# Mutating a minibinder against a MarR family transcriptional regulator

The target was a MarR family transcriptional regulator from Candidatus Saccharibacteria.

Target sequence: MTTEVTLGAQPQRQVCIENITSCLFQLKQRLARAQRQTDQQFGLAPVHWHVLGLLHRGIIETMGDVAVKLGVSKGAATQILDVLVAKKLVQRTLDPHDRRVVRLQLTTQSQLMTDHFRQYMTEAVADLFAVLSDAEVAQLGQLIDKVAQGHRAEQT

Starting binder sequence: SEETRKEAFRILGIILLLLNPKKDEDTEKDEDFLFSKKDPSLDELQDIAFYLFYKSAVEDELNQ

Backbone model:
Amino acid sequence: MTTEVTLGAQPQRQVCIENITSCLFQLKQRLARAQRQTDQQFGLAPVHWHVLGLLHRGIIETMGDVAVKLGVSKGAATQILDVLVAKKLVQRTLDPHDRRVVRLQLTTQSQLMTDHFRQYMTEAVADLFAVLSDAEVAQLGQLIDKVAQGHRAEQT
Amino acid sequence: SEETRKEAFRILGIILLLLNPKKDEDTEKDEDFLFSKKDPSLDELQDIAFYLFYKSAVEDELNQ
């Protein structure tokens, strides 16, 4: 009577893939915890940091852009921006050629705050990967490329 | 090292992209940096990772 367990190898692969998926979501949650400490320090929520990042990258420029990008009403966008203006992180100005357009600019204070945030988050990410050698980080990069690009090549 | 930090943020960005498959025009531009078609700085990789992170967090918050 042979009790070779060949079927176990296939379920084991699926369990490993499920564990990897769970670890990736836990990684995202670890970033969220680090970010919540920064939220409390600055009195900001994720949506405020997102708007600051969108302005920094030049993805949005006006109050209307915020509403469209976030998929919210102009009233909701105004409430979000009221917090940022009150903290002196963003300035509002009227567009000189269309007074219905409210333009948004980052302040110098927002850059100083963002620099502190980036330093903190850089250390958090470094700690996340601290158990890996430099060679292992490079290997992980190659493996994640293979996973991500394999689907893209198939769909081209 | 600096290169290891860049790779860590590149890996993080790719993971965040895979966990949130909704793409927009800005996501498509960021893929060129994540997949090394352009030589990104650490700041650029951080910007991309934070964009992807907050995009997902805000979408979850607004859709609840």

Every structure here was predicted, and every binding outcome was computed from those structures rather than measured.

Mutant 1. D47A, in helix 3 of the binder, was predicted to have no real effect on binding. Asp47 had rested against the target's Arg57 and formed a salt bridge with its Arg118. Alanine stayed against Arg57 but gave up the bridge, which suggested that this charge pair was dispensable. The starting design remained the parent sequence, the one on which mutants were built.

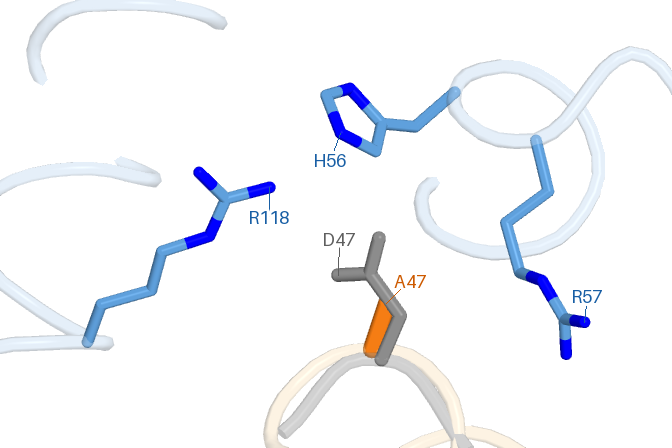
D47A beside the target's His56, Arg57 and Arg118, with the old side chain gray, the new one orange and target residues blue. Each close-up shows one of several predicted models, with close polar atoms joined by dashes; the text counts only contacts that most of the models share.

Mutant 2. With D47Q, the predicted interface was likely as good as that of the parent sequence. The neutral glutamine lost the salt bridge to the target's Arg118 and only grazed its His56 and Arg57. The binder's Asp43 paired with Arg118 instead, perhaps making up for the missing charge.

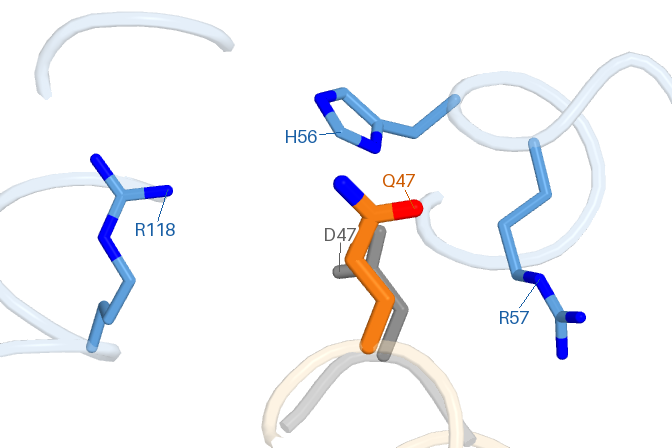
D47Q with the target's His56, Arg57 and Arg118.

Mutant 3. The computed outcome of I11F/D26E/F35L was no real change in binding. In binder helix 1, Phe11 kept the target's Phe129 and Leu140 and traded Gly141 for Ile144. In helix 2, Glu26 moved its salt bridge from the target's Lys69 to Arg57, while the smaller Leu35 held the target's Ala148 but let go of Gln149 and Arg152. These shifts may have been minor, or may have cancelled out.

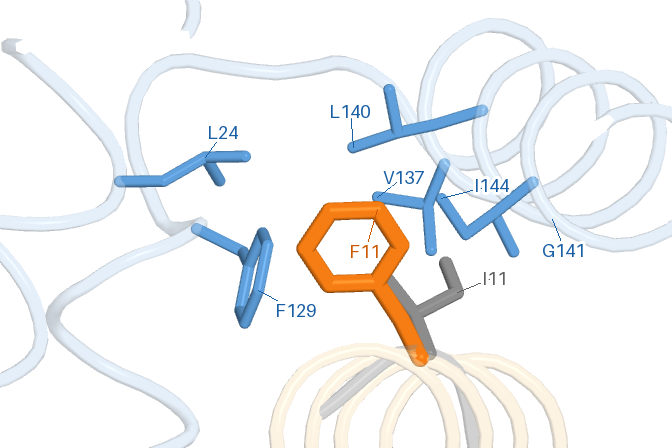
I11F among the target's Phe129, Leu140, Gly141 and Ile144.

Mutant 4. L16Q/Y51K/D60Y left predicted binding about where it was. Neither Gln16 nor Tyr60 of the binder made steady contact with the target. Tyr51, in helix 3, had lain against the target's His50, Leu54, Ile59 and Lys69, with a hydrogen bond to Lys69. Lysine kept only Leu54 and Ile59 and brought a positive charge near the target's Arg57, so its contacts did not explain why it was tolerated.

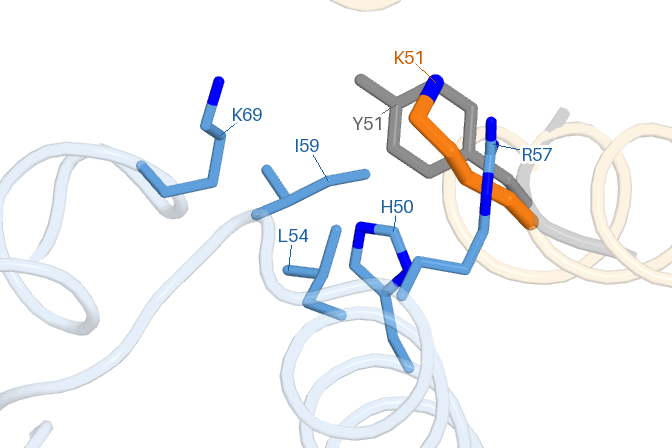
Y51K with the target's His50, Leu54, Arg57, Ile59 and Lys69.

Mutant 5. For I11Y/D43F/Y54M, the modelled interface was likely worse than that of the parent sequence, which was kept. In binder helix 3, Met54 retained the tyrosine's partners and Phe43 settled against the target's Arg118. The binder's Tyr11, however, lost the target's Phe129 and Leu140, and nearby Thr4 and Arg10 in helix 1 lost hydrogen bonds. A hydroxyl may have suited that nonpolar patch poorly, although no mutation was isolated as the cause.

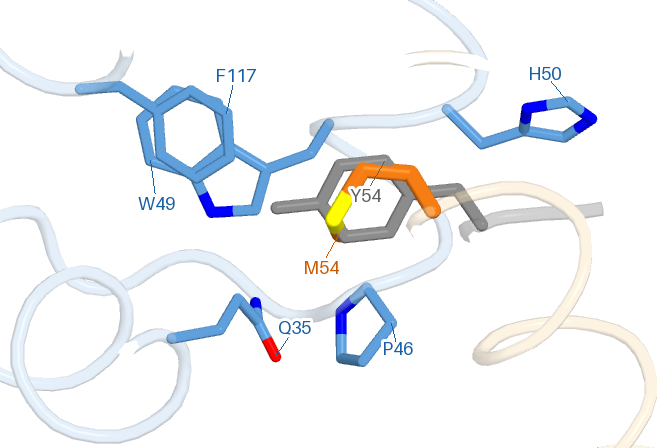
Y54M with the target's Gln35, Pro46, Trp49, His50 and Phe117.

Mutant 6. The predicted result of E61Y was essentially unchanged binding. Glu61, near the end of binder helix 3, had only brushed the target's Pro46 and Val47, and tyrosine found no lasting partner. An aromatic ring apparently had little to offer at this edge of the interface.

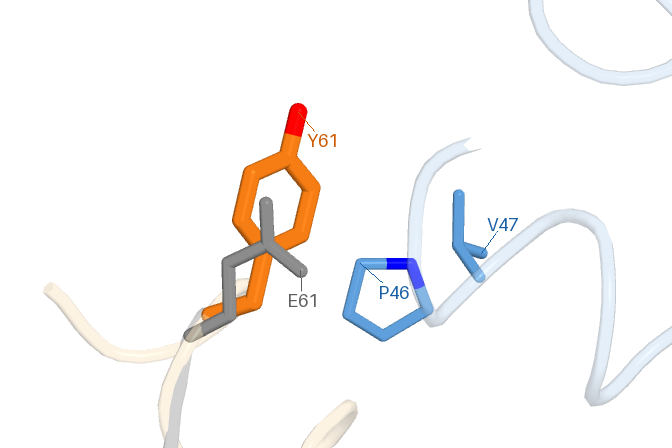
E61Y with the target's Pro46 and Val47.

Mutant 7. L12Y made no appreciable difference to computed binding. Leu12, in binder helix 1, had touched the target's Leu27 and Leu31, whereas tyrosine touched Leu31 and Val125. Meanwhile the binder's Ile15 slipped off the target's Ile144. The site seemed able to house a larger residue, but only by exchanging hydrophobic contacts.

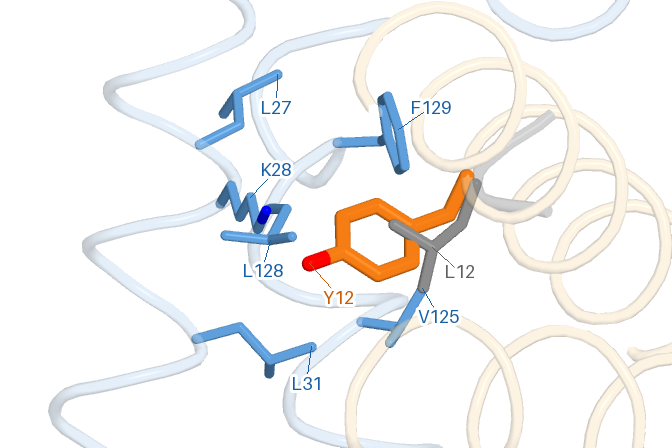
L12Y among the target's Leu27, Leu31, Val125 and Phe129.

Mutant 8. The interface predicted for I14Q was probably on a par with that of the parent sequence. Like isoleucine, glutamine at this helix 1 position leaned on the target's Ile144, and it added a hydrogen bond to Asp145. Polar groups must shed water to pair up, which may be why the new bond brought no net benefit.

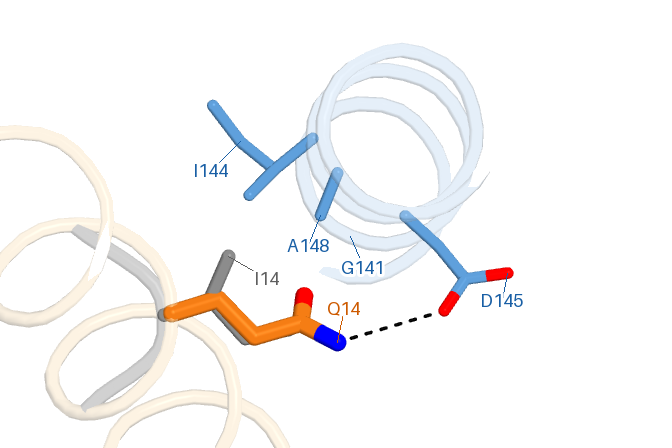
I14Q with the target's Gly141, Ile144, Asp145 and Ala148.

Mutant 9. The outcome of I14V was no real change in modelled binding. Valine is a carbon shorter than isoleucine, yet it still reached the target's Ile144. Together with the glutamine result, this suggested that binder position 14 was undemanding about which side chain covered that spot.

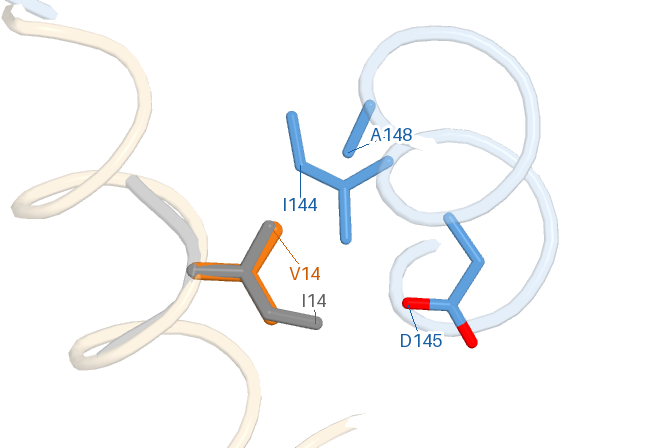
I14V with the target's Ile144, Asp145 and Ala148.

Mutant 10. I11F, now on its own, was predicted to leave binding much the same. The ring again held the target's Phe129 and Leu140 and reached Ile144 in place of Gly141. The binder's Glu7 lost the target's Val137, and its Arg10 lost a hydrogen bond to the Gly141 backbone. Both losses had also occurred in mutant 5, so by themselves they were unlikely to explain that decline.

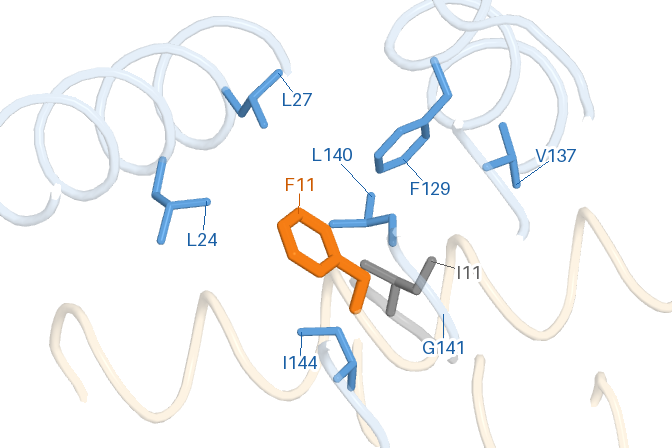
I11F with the target's Phe129, Val137, Leu140, Gly141 and Ile144.

Mutant 11. L19A/D24T/Y51I gave a predicted interface likely poorer than that of the parent sequence and was set aside. Binder position 19 had no steady contact before or after. Thr24, in a binder loop, lost the salt bridge to the target's Lys69. Ile51 also left Lys69, along with His50 and Ile59, and lay against the target's Gly53, Leu54 and Arg57. Since lysine had been tolerated at position 51, the cost may have come from the combined losses or from isoleucine's branched shape.

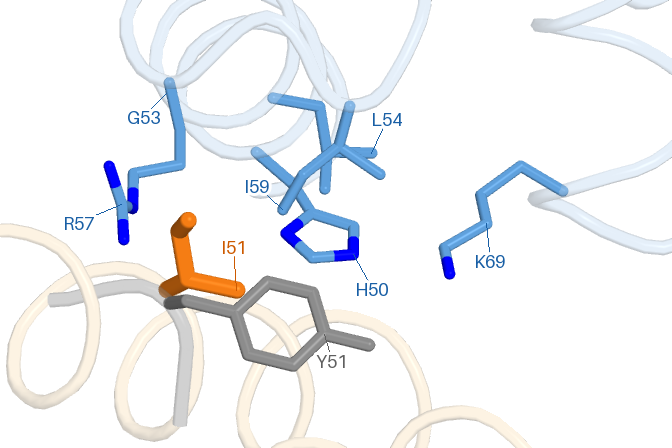
Y51I with the target's His50, Gly53, Leu54, Arg57, Ile59 and Lys69.

Mutant 12. Y54L improved predicted binding and gave the new parent sequence. Tyr54, in binder helix 3, had spanned the target's Gln35, Pro46, Trp49, His50 and Phe117, while leucine kept just the aromatic Trp49, His50 and Phe117. A compact nonpolar side chain may have fitted among those rings more comfortably. Salt bridges also appeared from the binder's Asp32 and Asp60 to the target's Arg152 and Lys28, respectively, but both had formed in mutant 8 without benefit.

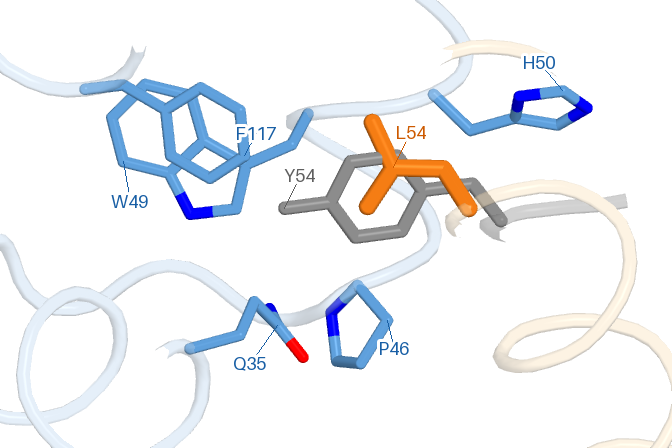
Y54L with the target's Gln35, Pro46, Trp49, His50 and Phe117.

Mutant 13. The computed outcome of D47F/F53I/D60E was a loss of binding relative to the Y54L parent sequence, which stayed in place. The binder's Phe53 had stretched across the target's Leu31, Ala32, Gln35 and Met121, but isoleucine reached only Leu31. Phe47 exchanged the salt bridge to the target's Arg118 for contact with His56 and Arg57, and Glu60 kept the bridge to the target's Lys28. Losing the ring at position 53 was a plausible cause, though it was not tested alone.

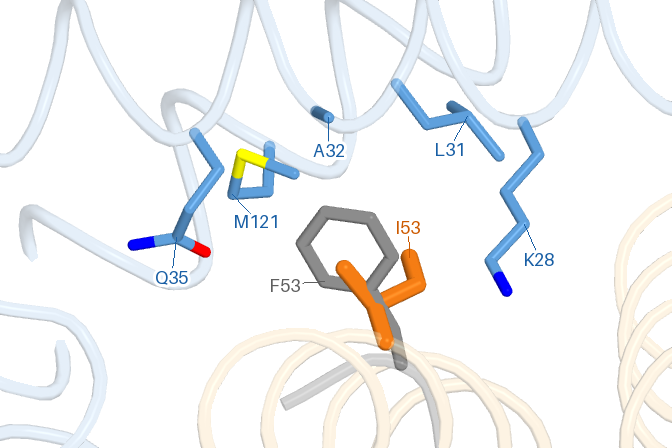
F53I among the target's Leu31, Ala32, Gln35 and Met121.

Mutant 14. Q46K had no clear effect on predicted binding. Gln46, in binder helix 3, had made hydrogen bonds to the target's Arg118 and Thr122, whereas lysine simply rested on Thr122. Those bonds therefore seemed to contribute little overall.

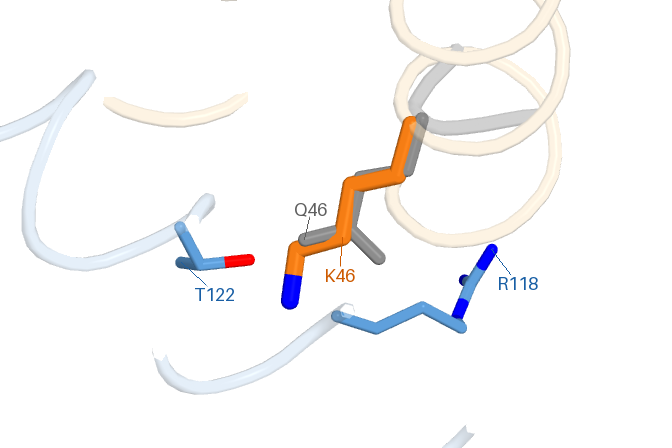
Q46K with the target's Arg118 and Thr122.

Mutant 15. With L19I, the modelled interface likely matched that of the parent sequence. In the Y54L background, Leu19 of binder helix 1 lay against the target's Leu24 and Phe25. Isoleucine only skimmed the target's Leu24 and Lys28, suggesting that close packing here was not essential.

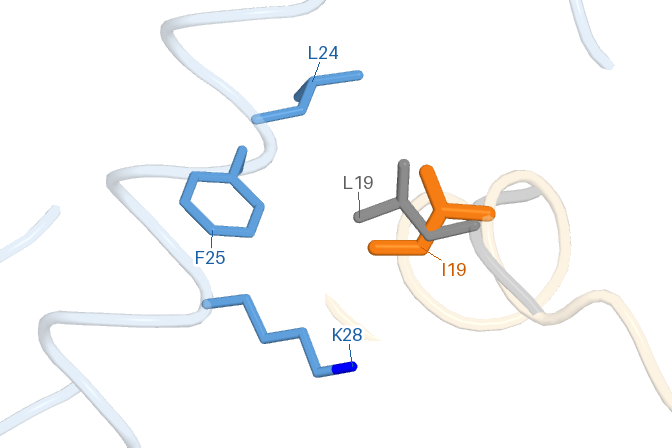
L19I with the target's Leu24, Phe25 and Lys28.

Mutant 16. The result of L62M was no real shift in predicted binding. At the far end of binder helix 3, methionine sat against the target's Val72 just as leucine had. The two nonpolar side chains appeared interchangeable there.

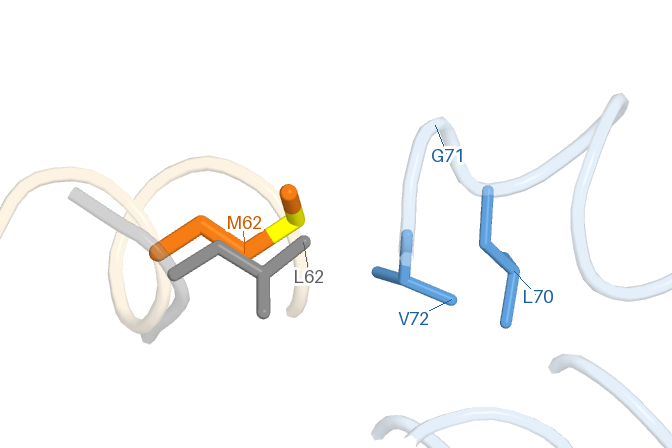
L62M with the target's Leu70, Gly71 and Val72.

Mutant 17. D26Q/F35L/D47E strengthened computed binding and joined Y54L in the parent sequence. The binder's Gln26 stayed on the target's Ile59 without the salt bridge to Lys69, and Leu35 preserved the contacts with the target's Ala148 and Arg152. The longer Glu47 switched its bridge from the target's Arg118 to Arg57, against which both it and the binder's Tyr51 now packed. Closer engagement of Arg57 may have helped, but the credit belonged to the three mutations together.

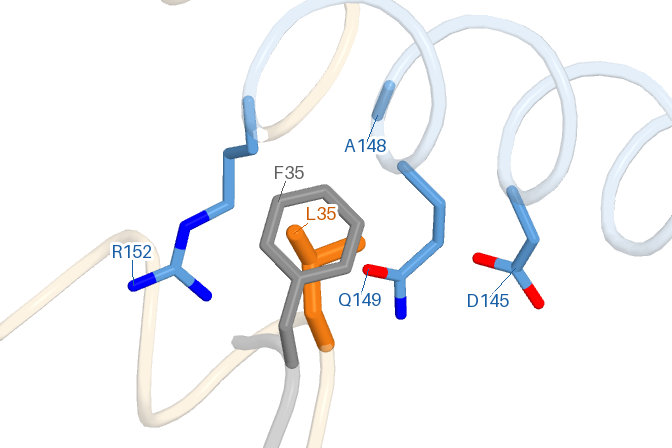
F35L with the target's Asp145, Ala148, Gln149 and Arg152.

Mutant 18. For L19I/E31I/A57L, the predicted interface was likely equal to that of the updated parent sequence. The binder's Ile19 kept the target's Leu24, Phe25 and Lys28, and Ile31 stayed against the target's Arg152. In helix 3, Leu57 reached the target's Gln35 and Pro46, where alanine had scarcely met Pro46. The added packing brought no evident advantage in this combination.

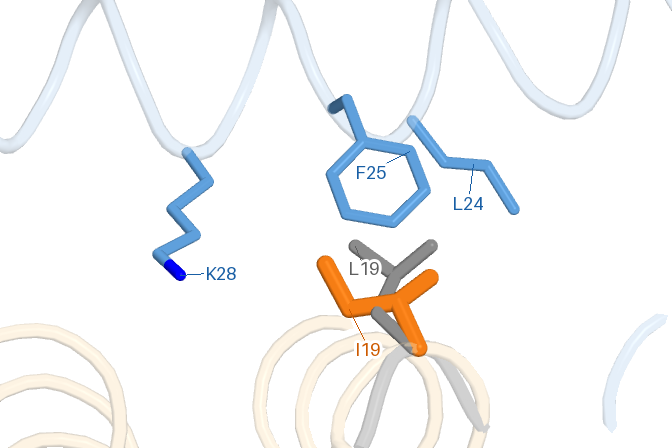
L19I beside the target's Leu24, Phe25 and Lys28.

Mutant 19. The predicted outcome of Y51D was no real change in binding. The binder's Tyr51 had covered the target's His50, Leu54, Arg57 and Ile59, and aspartate replaced all this with a salt bridge to Arg57. The binder's Glu47 lost its own bridge to that arginine and hydrogen-bonded to the target's His56. The new polar contacts may have offset the loss of the ring.

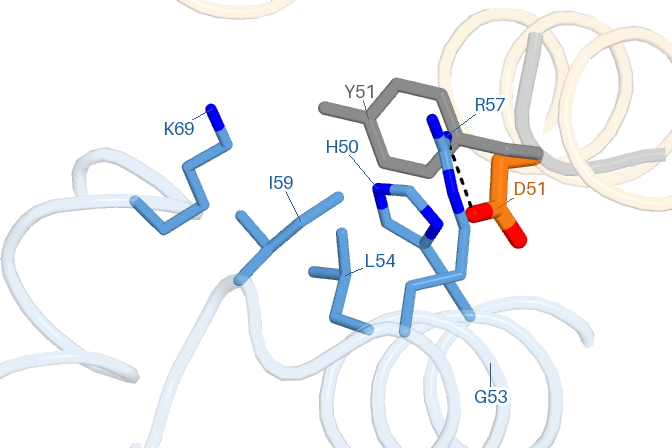
Y51D with the target's His50, Leu54, Arg57 and Ile59.

The best design overall was mutant 17, which carried D26Q/F35L/D47E/Y54L. Its interface was modelled with confidence, and it was predicted to bind better than the starting design.

Final binder sequence: SEETRKEAFRILGIILLLLNPKKDEQTEKDEDFLLSKKDPSLDELQEIAFYLFLKSAVEDELNQ

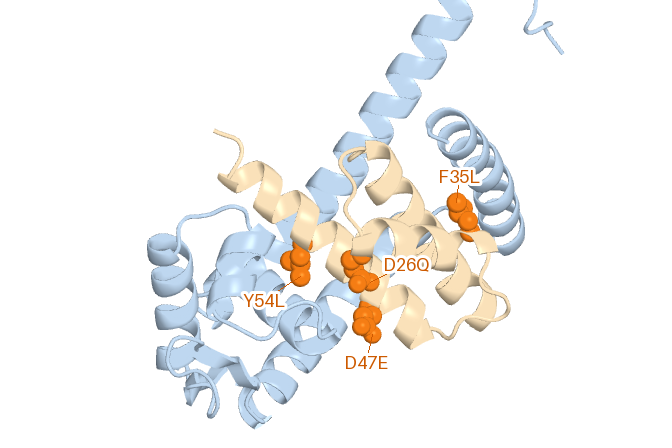
The whole final complex, with the target pale blue, the binder pale orange and the side chains that differ from the start as orange spheres.

So what did this target want from a binder? The predictions favored nonpolar faces on helices 1 and 3. In helix 1, Ala8, Phe9, Ile11, Leu12 and Ile15 covered a hydrophobic target surface that included Leu24, Leu31, Val125, Phe129, Leu140 and Ile144, and position 11 accepted isoleucine or phenylalanine. In helix 3, Phe50 met the target's Arg118 and Met121, Phe53 its Leu31, Ala32 and Gln35, and Val58 its Pro46, Val47 and His50. The clearest preference was for leucine over tyrosine at binder position 54, against the target's Trp49, His50 and Phe117.

Around that core, acidic binder residues faced the target's Lys28, Arg57, Lys69 and Arg152, and the predictions favored the binder's Gln26, Leu35 and Glu47 as a set. Individual salt bridges and hydrogen bonds were often replaceable, and substitutions at binder positions 14, 46, 61 and 62 changed little. The combinations to avoid were those that put tyrosine at position 11, replaced the ring at 53 with isoleucine, or withdrew both 24 and 51 from the target's Lys69. Each of those warnings remained an inference, because each came from a mutant with several mutations.